# Designing a minibinder against a mycobacterial HicB family protein

The target belongs to a HicB family toxin-antitoxin system from Mycobacteriaceae.

Target sequence: MYEFKIEIKREGRWWMVYIPEIDGVTQARRLAEAPTMARDYIALDRGIPVSEITVEIASIRMEEPAFRELLDTARQIKHTRAQAAELERESTQQARDFAHWLVTYGVPVRDIAVLLGISPQRVSQLANS

Starting binder: MSAYRYLRAVLRAARAGERRGLGSEVERFFGKQSEPYASPFRELDEPPPTSIEGLEALVERLR

Here is the predicted structure of the unmutated complex.
Amino acid sequence: MYEFKIEIKREGRWWMVYIPEIDGVTQARRLAEAPTMARDYIALDRGIPVSEITVEIASIRMEEPAFRELLDTARQIKHTRAQAAELERESTQQARDFAHWLVTYGVPVRDIAVLLGISPQRVSQLANS
Amino acid sequence: MSAYRYLRAVLRAARAGERRGLGSEVERFFGKQSEPYASPFRELDEPPPTSIEGLEALVERLR
Repeated sequence: MYEFKIEIKREGRWWMVYIPEIDGVTQARRLAEAPTMARDYIALDRGIPVSEITVEIASIRMEEPAFRELLDTARQIKHTRAQAAELERESTQQARDFAHWLVTYGVPVRDIAVLLGISPQRVSQLANS
Repeated sequence: MSAYRYLRAVLRAARAGERRGLGSEVERFFGKQSEPYASPFRELDEPPPTSIEGLEALVERLR
């Protein structure tokens, strides 16, 4: 029912957990515990049952300037990896279809390999899949 | 984050709980804040406060 935003910052060996909406601060040793620590703080500070509190992580930051915003960077890396995997699947399917098609017209595996820029062994695998 | 600002935030939550008669919740809250990785005690080389009064005195001393 009540939703709060939290900002997490790595400070020394701790994840500091800031709750700006109530000017609250707590800390967690492990990042996964930060939402629970924040909910416990809010419950006590505001007199709200912990079961009625949800938190949203708005940012995760490092003190070191080279890693200014971890949450967005991690999300971008995961997204980029997913896109690469999808493109690989699509390229493999296109190559498979191409090899299947050309084999039916009698094009030698060696020539299909030249066209695709891959090994004849790989073409043979695609044609038989 | 300085020890002062962290402890002040902890004190505020403890006081709010005490005002609402939530003494057992405040004690549990202190337990979580006093665990080894609640680091202000390492900077102060002191035993952790066990009461709101003790925490108040510590916060005032760090002001």

Every structure and binding effect here is a computed prediction, not a measurement.

## Facing the target's strands

Problem: Binder Tyr6 rests on target Thr26 and Gln27, while binder Ala38 grazes target Trp14 and Gln27. With p.Tyr6Asn + p.Ala38Asn, is predicted binding tightened or loosened relative to the parent sequence, the best design so far?

Solution: Loosened, by the look of it. The mutant has no reliable modelled placement. Asparagine may cover the strands less well than tyrosine, but either swap could be responsible.

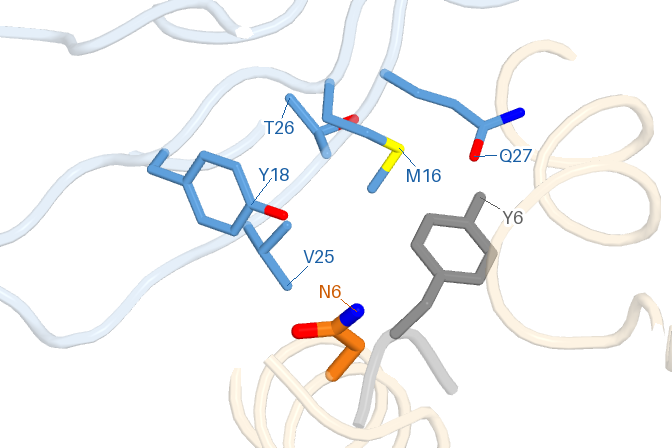
The p.Tyr6Asn swap near target Met16, Tyr18 and Val25 to Gln27, with the old side chain gray, the new one orange and target residues blue. Throughout, dashed lines are the polar contacts of just the one model drawn; the discussion ignores those that don't recur across predictions.

Problem: Binder Ala9 lies against target Val25 and Tyr41, and binder Lys32 against target Met37, with a salt bridge to Asp40. Binder Pro36 and Ala38 brush target Trp14. Sort p.Ala9Val + p.Lys32Arg + p.Pro36Ala + p.Ala38Leu into one of three predicted bins: stronger binder, weaker binder, or no change.

Solution: Weaker binder, in the prediction, with no trustworthy arrangement of the complex. Branched valine might crowd position 9, though the other swaps cloud that inference.

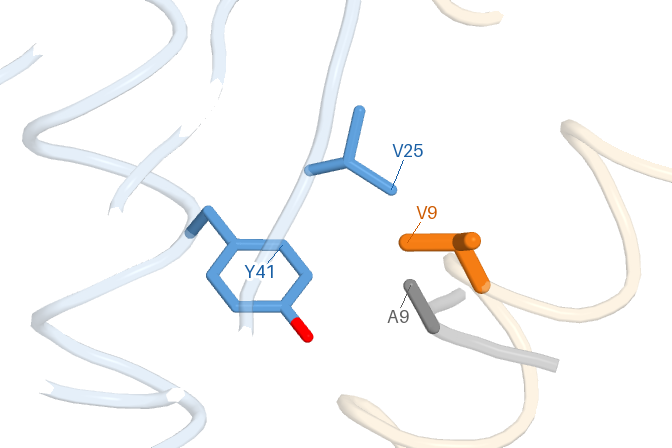
The p.Ala9Val swap beside target Val25 and Tyr41.

## Around target Leu44 and Asp45

Problem: Binder Ala16 touches target Asp45, whose backbone accepts a hydrogen bond from binder Arg20. Binder Gly17 and Glu25 skim target Leu44. Kindly let me know what you would expect p.Ala16Gly + p.Gly17Ser + p.Arg20Glu + p.Glu25Gln to do to the strength of binding, if anything.

Solution: Probably weaken it. The mutant's modelled position is uncertain. Glutamate cannot donate arginine's hydrogen bond, and glycine tends to destabilize helices, so several causes are plausible.

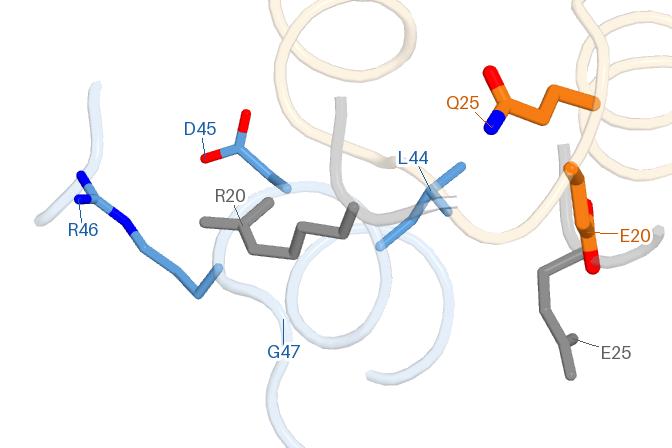
The p.Arg20Glu and p.Glu25Gln swaps laid onto the parent's pose, with target Leu44 to Gly47.

Problem: Binder Gly17 only just reaches target Leu44. Label the p.Gly17Met variant as gain, loss, or neutral with respect to predicted binding.

Solution: A predicted loss. This swap alone leaves no convincing docking, perhaps because the binder's first helix passes too close to the target's helix to fit a long side chain.

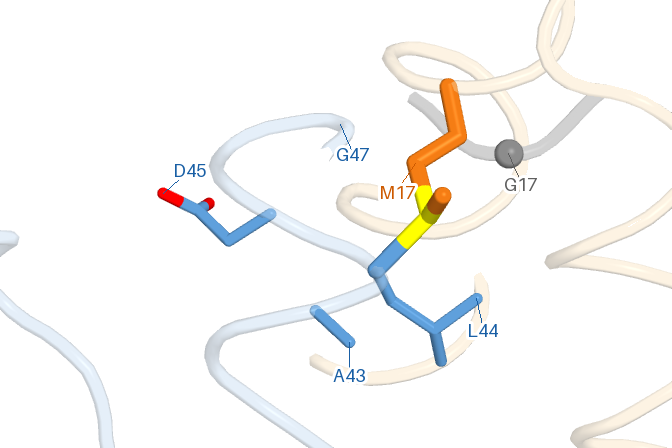
The p.Gly17Met swap near target Ala43, Leu44, Asp45 and Gly47.

## The binder's second helix and its neighbors

Problem: Binder Gln33 hydrogen-bonds to target Thr26, and binder Tyr37 leans on target Trp14. What is the expected affinity change for the p.Gln33Asp + p.Tyr37Ile variant?

Solution: An expected decrease, again without a dependable bound structure. Losing the aromatic contact could matter, as could replacing a neutral amide with a charge. The starting design remains the parent sequence.

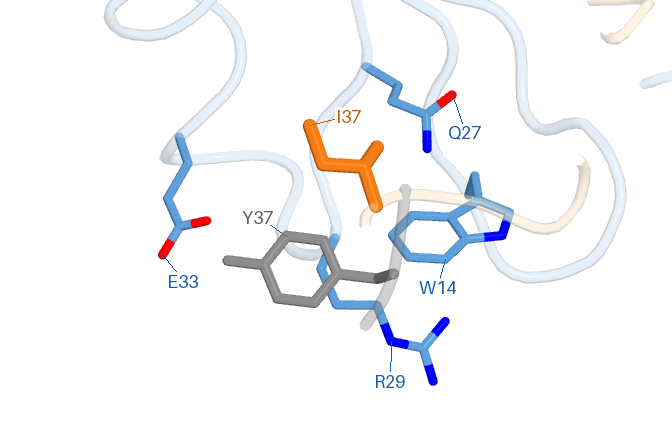
The p.Tyr37Ile swap laid onto the parent's pose, with target Trp14, Gln27, Arg29 and Glu33.

Problem: Binder Ala9 contacts target Val25 and Tyr41, binder Gln33 bonds to target Thr26, and binder Pro36 and Ser39 graze target Trp14. With p.Ala9Ser + p.Gln33Asn + p.Pro36Phe + p.Ser39Asp, is predicted binding tightened or loosened?

Solution: Tightened, by the look of it. Ser9 adds hydrogen bonds to target Tyr41 and the Val25 backbone. Phe36 covers target Trp14, Gln27 and Met37, while Asp39 forms a salt bridge with target Arg13 and a hydrogen bond with Trp14. Asn33 loses the Thr26 bond. The added polar pairing and nonpolar cover probably outweigh that, though no swap can be singled out. All four carry forward.

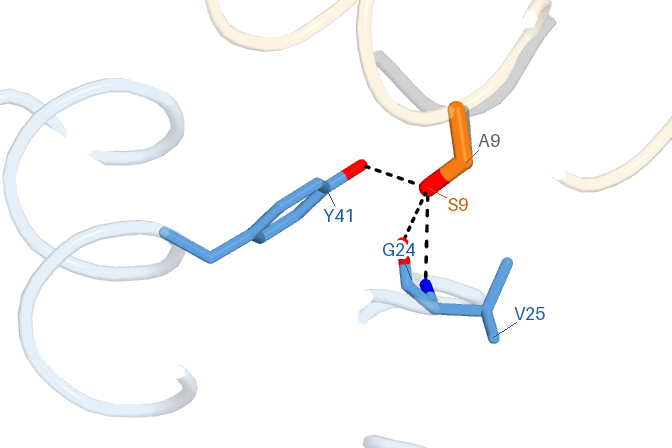
The p.Ala9Ser swap beside target Gly24, Val25 and Tyr41.

Problem: Binder Gly23, in the second helix, has no lasting contact with the target. Sort p.Gly23Thr by predicted effect: stronger binder, weaker binder, or no change.

Solution: Stronger binder, as modelled. Thr23 also stays clear of the target, so contacts do not explain the gain. Replacing flexible glycine may steady the binder. The swap is kept.

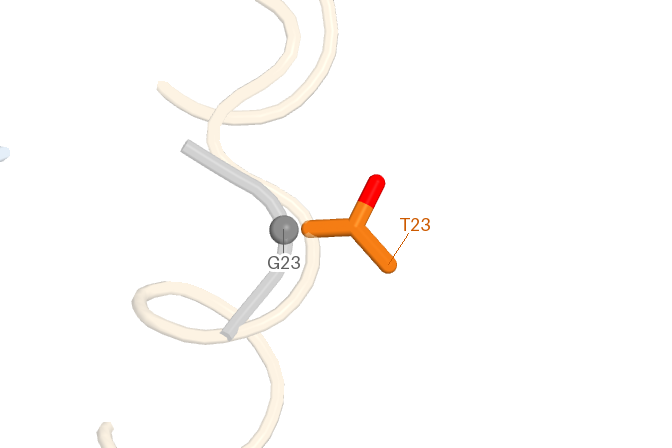
The p.Gly23Thr swap, with no target residue close enough to draw.

## Across both binder helices and the N terminus

Problem: Binder Tyr6 covers target Met16, Thr26 and Gln27. Binder Gly17 skims target Leu44, binder Arg20 bonds to the backbone of target Leu44 and Asp45, and binder Glu35 touches target Trp14. What would you expect p.Tyr6Ile + p.Gly17Tyr + p.Arg20Asn + p.Glu35Ile to do to binding strength, if anything?

Solution: Probably weaken it greatly. The binder docks differently in the model: Ile6 meets target Tyr18, Tyr17 reaches target Thr26, Tyr41 and Leu44, and Ile35 finds target Met16. Asn20 touches target Leu44 without arginine's hydrogen bonds. Bulk at position 17 may help force the rearrangement.

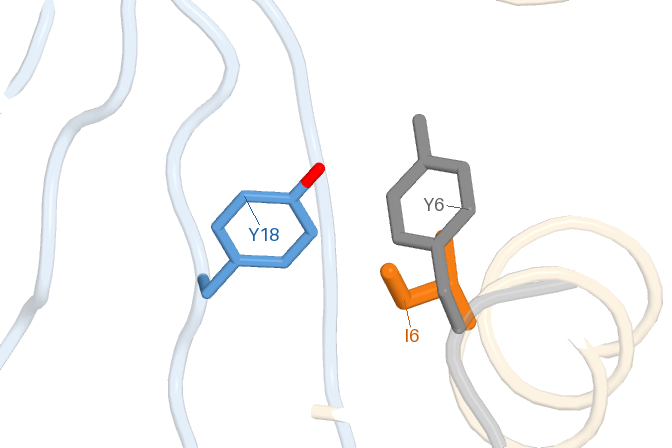
The p.Tyr6Ile swap near target Tyr18, with the old binder laid onto the new pose.

Problem: Binder Lys32 lies along target Met37 and pairs with target Asp40. Label the p.Lys32Ala variant as a predicted gain, loss, or neutral change.

Solution: Loss, the model suggests. Alanine reaches neither partner, and binder Phe36 leaves target Met16. Lysine probably contributes both a greasy stem for the methionine and a positive tip for the aspartate.

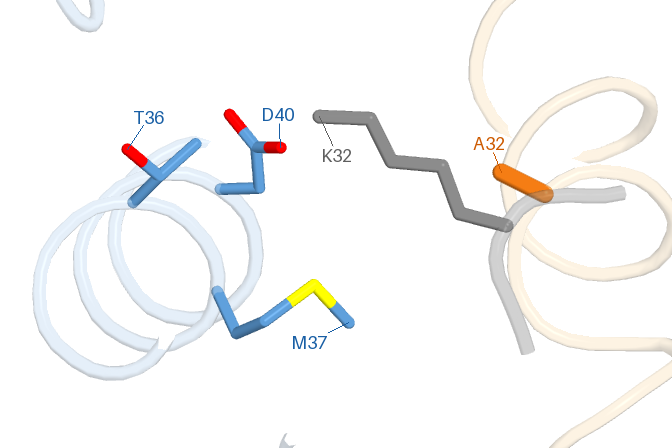
The p.Lys32Ala swap facing target Thr36, Met37 and Asp40.

Problem: Binder Met1 rests on target Met16, Tyr18 and Val25, with a backbone hydrogen bond to Glu11. Binder Gly17 grazes target Leu44, binder Phe29 covers target Tyr41 and Leu44, and binder Glu35 touches target Trp14. What is the expected affinity change for p.Met1Tyr + p.Gly17Val + p.Phe29Trp + p.Glu35Val?

Solution: A large predicted decrease. The binder shifts, leaving Tyr1 just brushing target Trp14 and Gln27. Val17 and Trp29 contact target Leu44, Val35 meets target Met37, and binder Lys32 loses its salt bridge. The larger side chains may not fit the original seating.

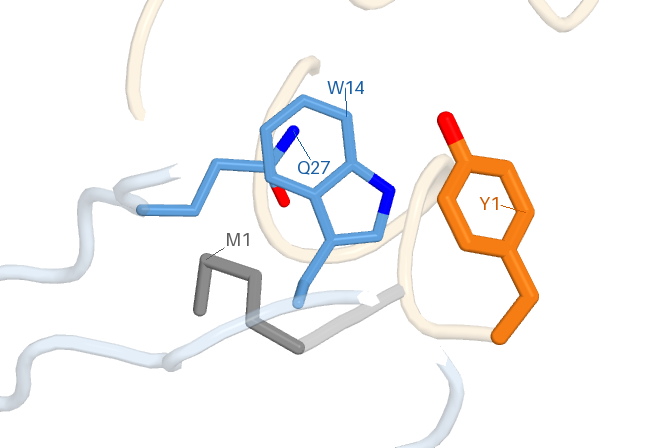
The p.Met1Tyr swap near target Trp14 and Gln27, with the old binder laid onto the new pose.

Problem: Binder Val10 makes glancing contact with target Tyr41. With p.Val10Ile, is modelled binding tightened or loosened?

Solution: Tightened, going by the prediction. Ile10 lightly touches target Val25 and Thr26 as well as Tyr41. Binder Asn33 gains a hydrogen bond to target Thr26, although binder Phe36 leaves target Trp14. The extra carbon may fill a small gap. Ile10 joins the parent sequence.

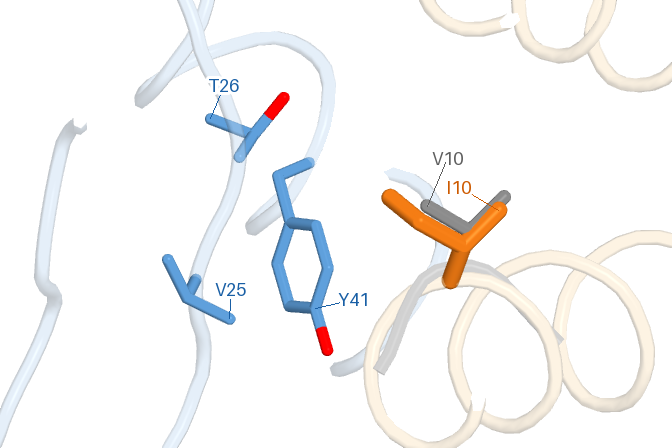
The p.Val10Ile swap beside target Val25, Thr26 and Tyr41.

Problem: Binder Met1 sits on target Met16, Tyr18 and Val25, while binder Arg28 has no regular target partner. Which predicted bin takes p.Met1Lys + p.Arg28His: stronger binder, weaker binder, or no change?

Solution: A much weaker binder, as computed. Neither new residue holds a contact, and binder Arg5 now lies on target Tyr18 and Val25. That nonpolar patch likely suits methionine better than charged lysine, though His28 may contribute.

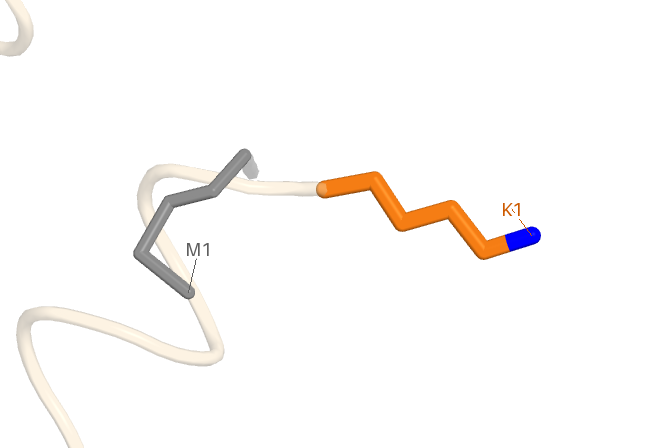
The p.Met1Lys swap, with the old binder laid onto the new pose and no target residue close enough to draw.

Problem: Binder Phe36 rests against target Gln27, and binder Pro40 has no persistent target contact. Kindly say what you would expect p.Phe36Val + p.Pro40Tyr to do to binding strength, if anything.

Solution: Probably nothing. In the model, Val36 touches target Trp14 and Gln27, and Tyr40 hydrogen-bonds to target Glu11 while lying against Gly12 and Trp14. The swaps may offset each other, or the new contacts may be worth little. Neither is kept.

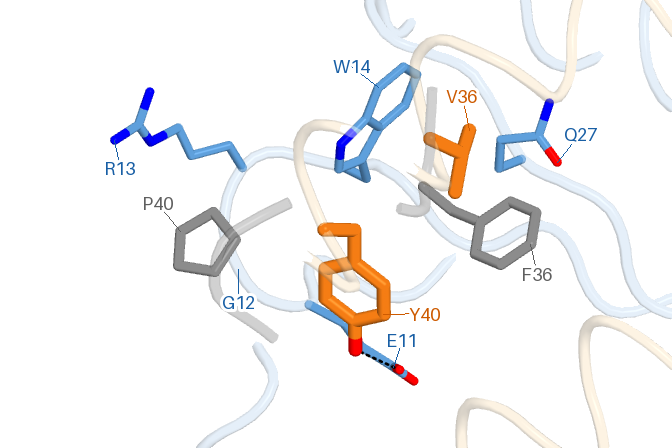
The p.Phe36Val and p.Pro40Tyr swaps near target Glu11 to Trp14 and Gln27.

Problem: Binder Met1 contacts target Met16, Tyr18 and Val25, and binder Phe29 covers target Tyr41 and Leu44. Label p.Met1Tyr + p.Phe29Asp as gain, loss, or neutral for predicted binding.

Solution: A large predicted loss, with no credible placement. Aspartate would bring charge to a nonpolar surface near target Asp40, and a rigid ring may fit position 1 poorly. Their effects cannot be separated.

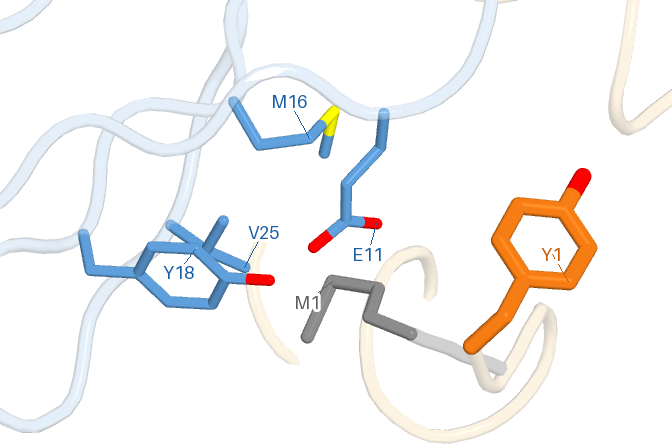
The p.Met1Tyr swap laid onto the parent's pose, with target Glu11, Met16, Tyr18 and Val25.

## The binder's first helix and adjoining loop

Problem: Binder Tyr6 lies on target Met16, Thr26 and Gln27, hydrogen-bonding to Gln27. Binder Ala14 has no stable target contact. What is the expected affinity change for p.Tyr6Lys + p.Ala14Leu?

Solution: An expected increase. Lys6 keeps contact with target Met16 and forms a salt bridge with Glu11, which loses its bond to binder Met1. Binder Asn33 now bonds to target Gln27, and binder Glu35 pairs with target Arg13. Better charge matching may explain the gain, though Leu14, still off the target, could help the fold. Both swaps carry forward.

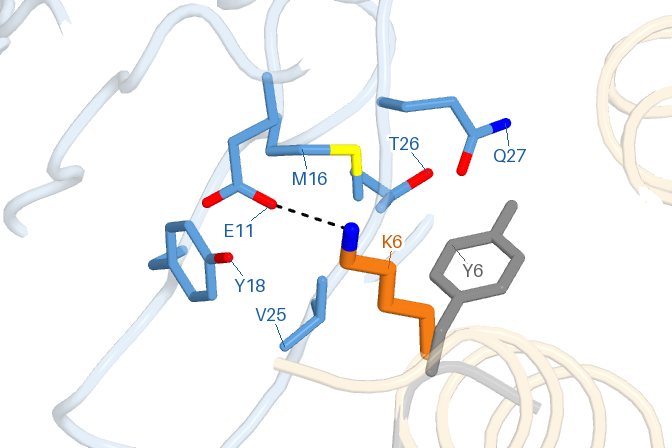
The p.Tyr6Lys swap near target Glu11, Met16, Tyr18 and Val25 to Gln27.

Problem: Binder Ser9 hydrogen-bonds to target Tyr41 and the Val25 backbone, and binder Arg42 sits near the like-charged target Arg13. With p.Ser9Asp + p.Arg42His, is predicted binding tightened or loosened?

Solution: Greatly loosened, by the look of it, and the modelled docking is unreliable. Histidine should ease the repulsion, so suspicion falls on Asp9, which would bury a charge and lacks serine's donor hydroxyl. That remains an inference.

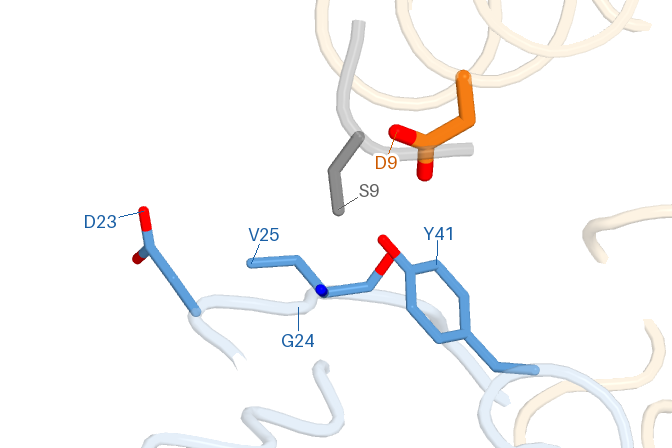
The p.Ser9Asp swap laid onto the parent's pose, with target Asp23, Gly24, Val25 and Tyr41.

Problem: Binder Leu22, in the loop, rests on target Leu44. Sort p.Leu22Glu into a predicted bin: stronger binder, weaker binder, or no change.

Solution: No appreciable change is predicted. Glu22 only grazes target Leu44 and Gly47. Binder Ala13 gains contact with target Leu44 and Asp45, while binder Arg20, Lys32 and Glu35 lose some of their contacts. This edge position may be exposed enough to tolerate charge. The parent sequence stays.

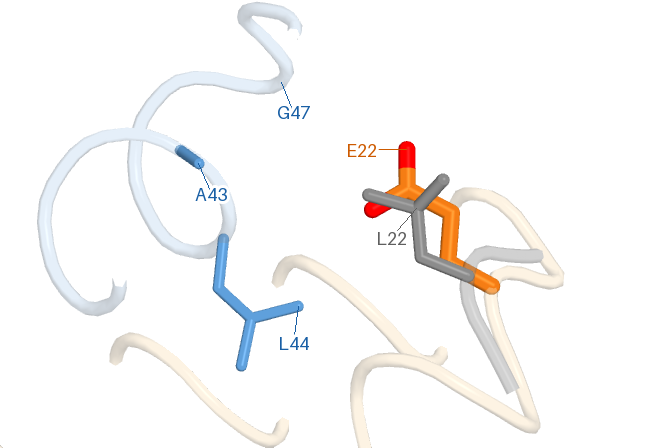
The p.Leu22Glu swap near target Ala43, Leu44 and Gly47.

## What this target wants from a binder

The best design carries p.Tyr6Lys + p.Ala9Ser + p.Val10Ile + p.Ala14Leu + p.Gly23Thr + p.Gln33Asn + p.Pro36Phe + p.Ser39Asp. It is predicted to bind far better than the start, with a confidently modelled interface.

Its sequence: MSAYRKLRSILRALRAGERRGLTSEVERFFGKNSEFYADPFRELDEPPPTSIEGLEALVERLR

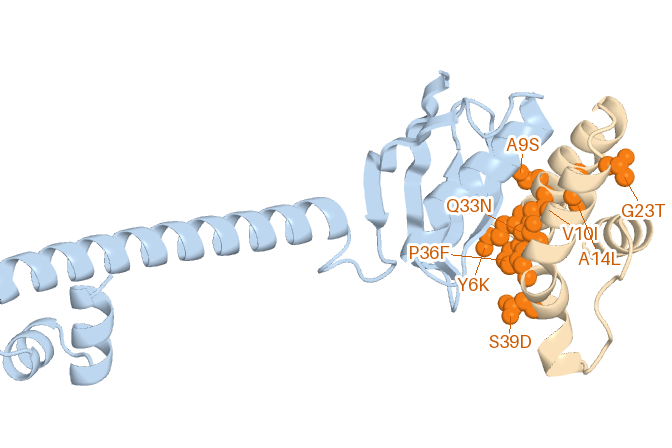
The whole final complex, target pale blue and binder pale orange, with side chains that differ from the start as orange spheres.

The predictions favor nonpolar cover from binder Met1 on target Tyr18 and Val25, binder Phe29 on target Tyr41 and Leu44, and binder Phe36 on target Trp14, Met16 and Gln27. They favor a small hydroxyl at binder position 9, between target Val25 and Tyr41, with isoleucine beside it at 10. Threonine at binder position 23 helps without touching the target.

Around these, the favored design matches charges: binder Lys6, Arg12 and Lys32 meet target Glu11, Asp45 and Asp40, respectively, and binder Glu35 and Asp39 meet target Arg13. Binder Arg20 bonds to the backbone of target Leu44 and Asp45, and binder Asn33 to target Gln27.

The predictions argue against enlarging binder Gly17 or trimming Lys32 to alanine. Less directly, since those swaps came in groups, they disfavor replacing binder Met1 or Arg20 and placing acids at binder positions 9 or 29.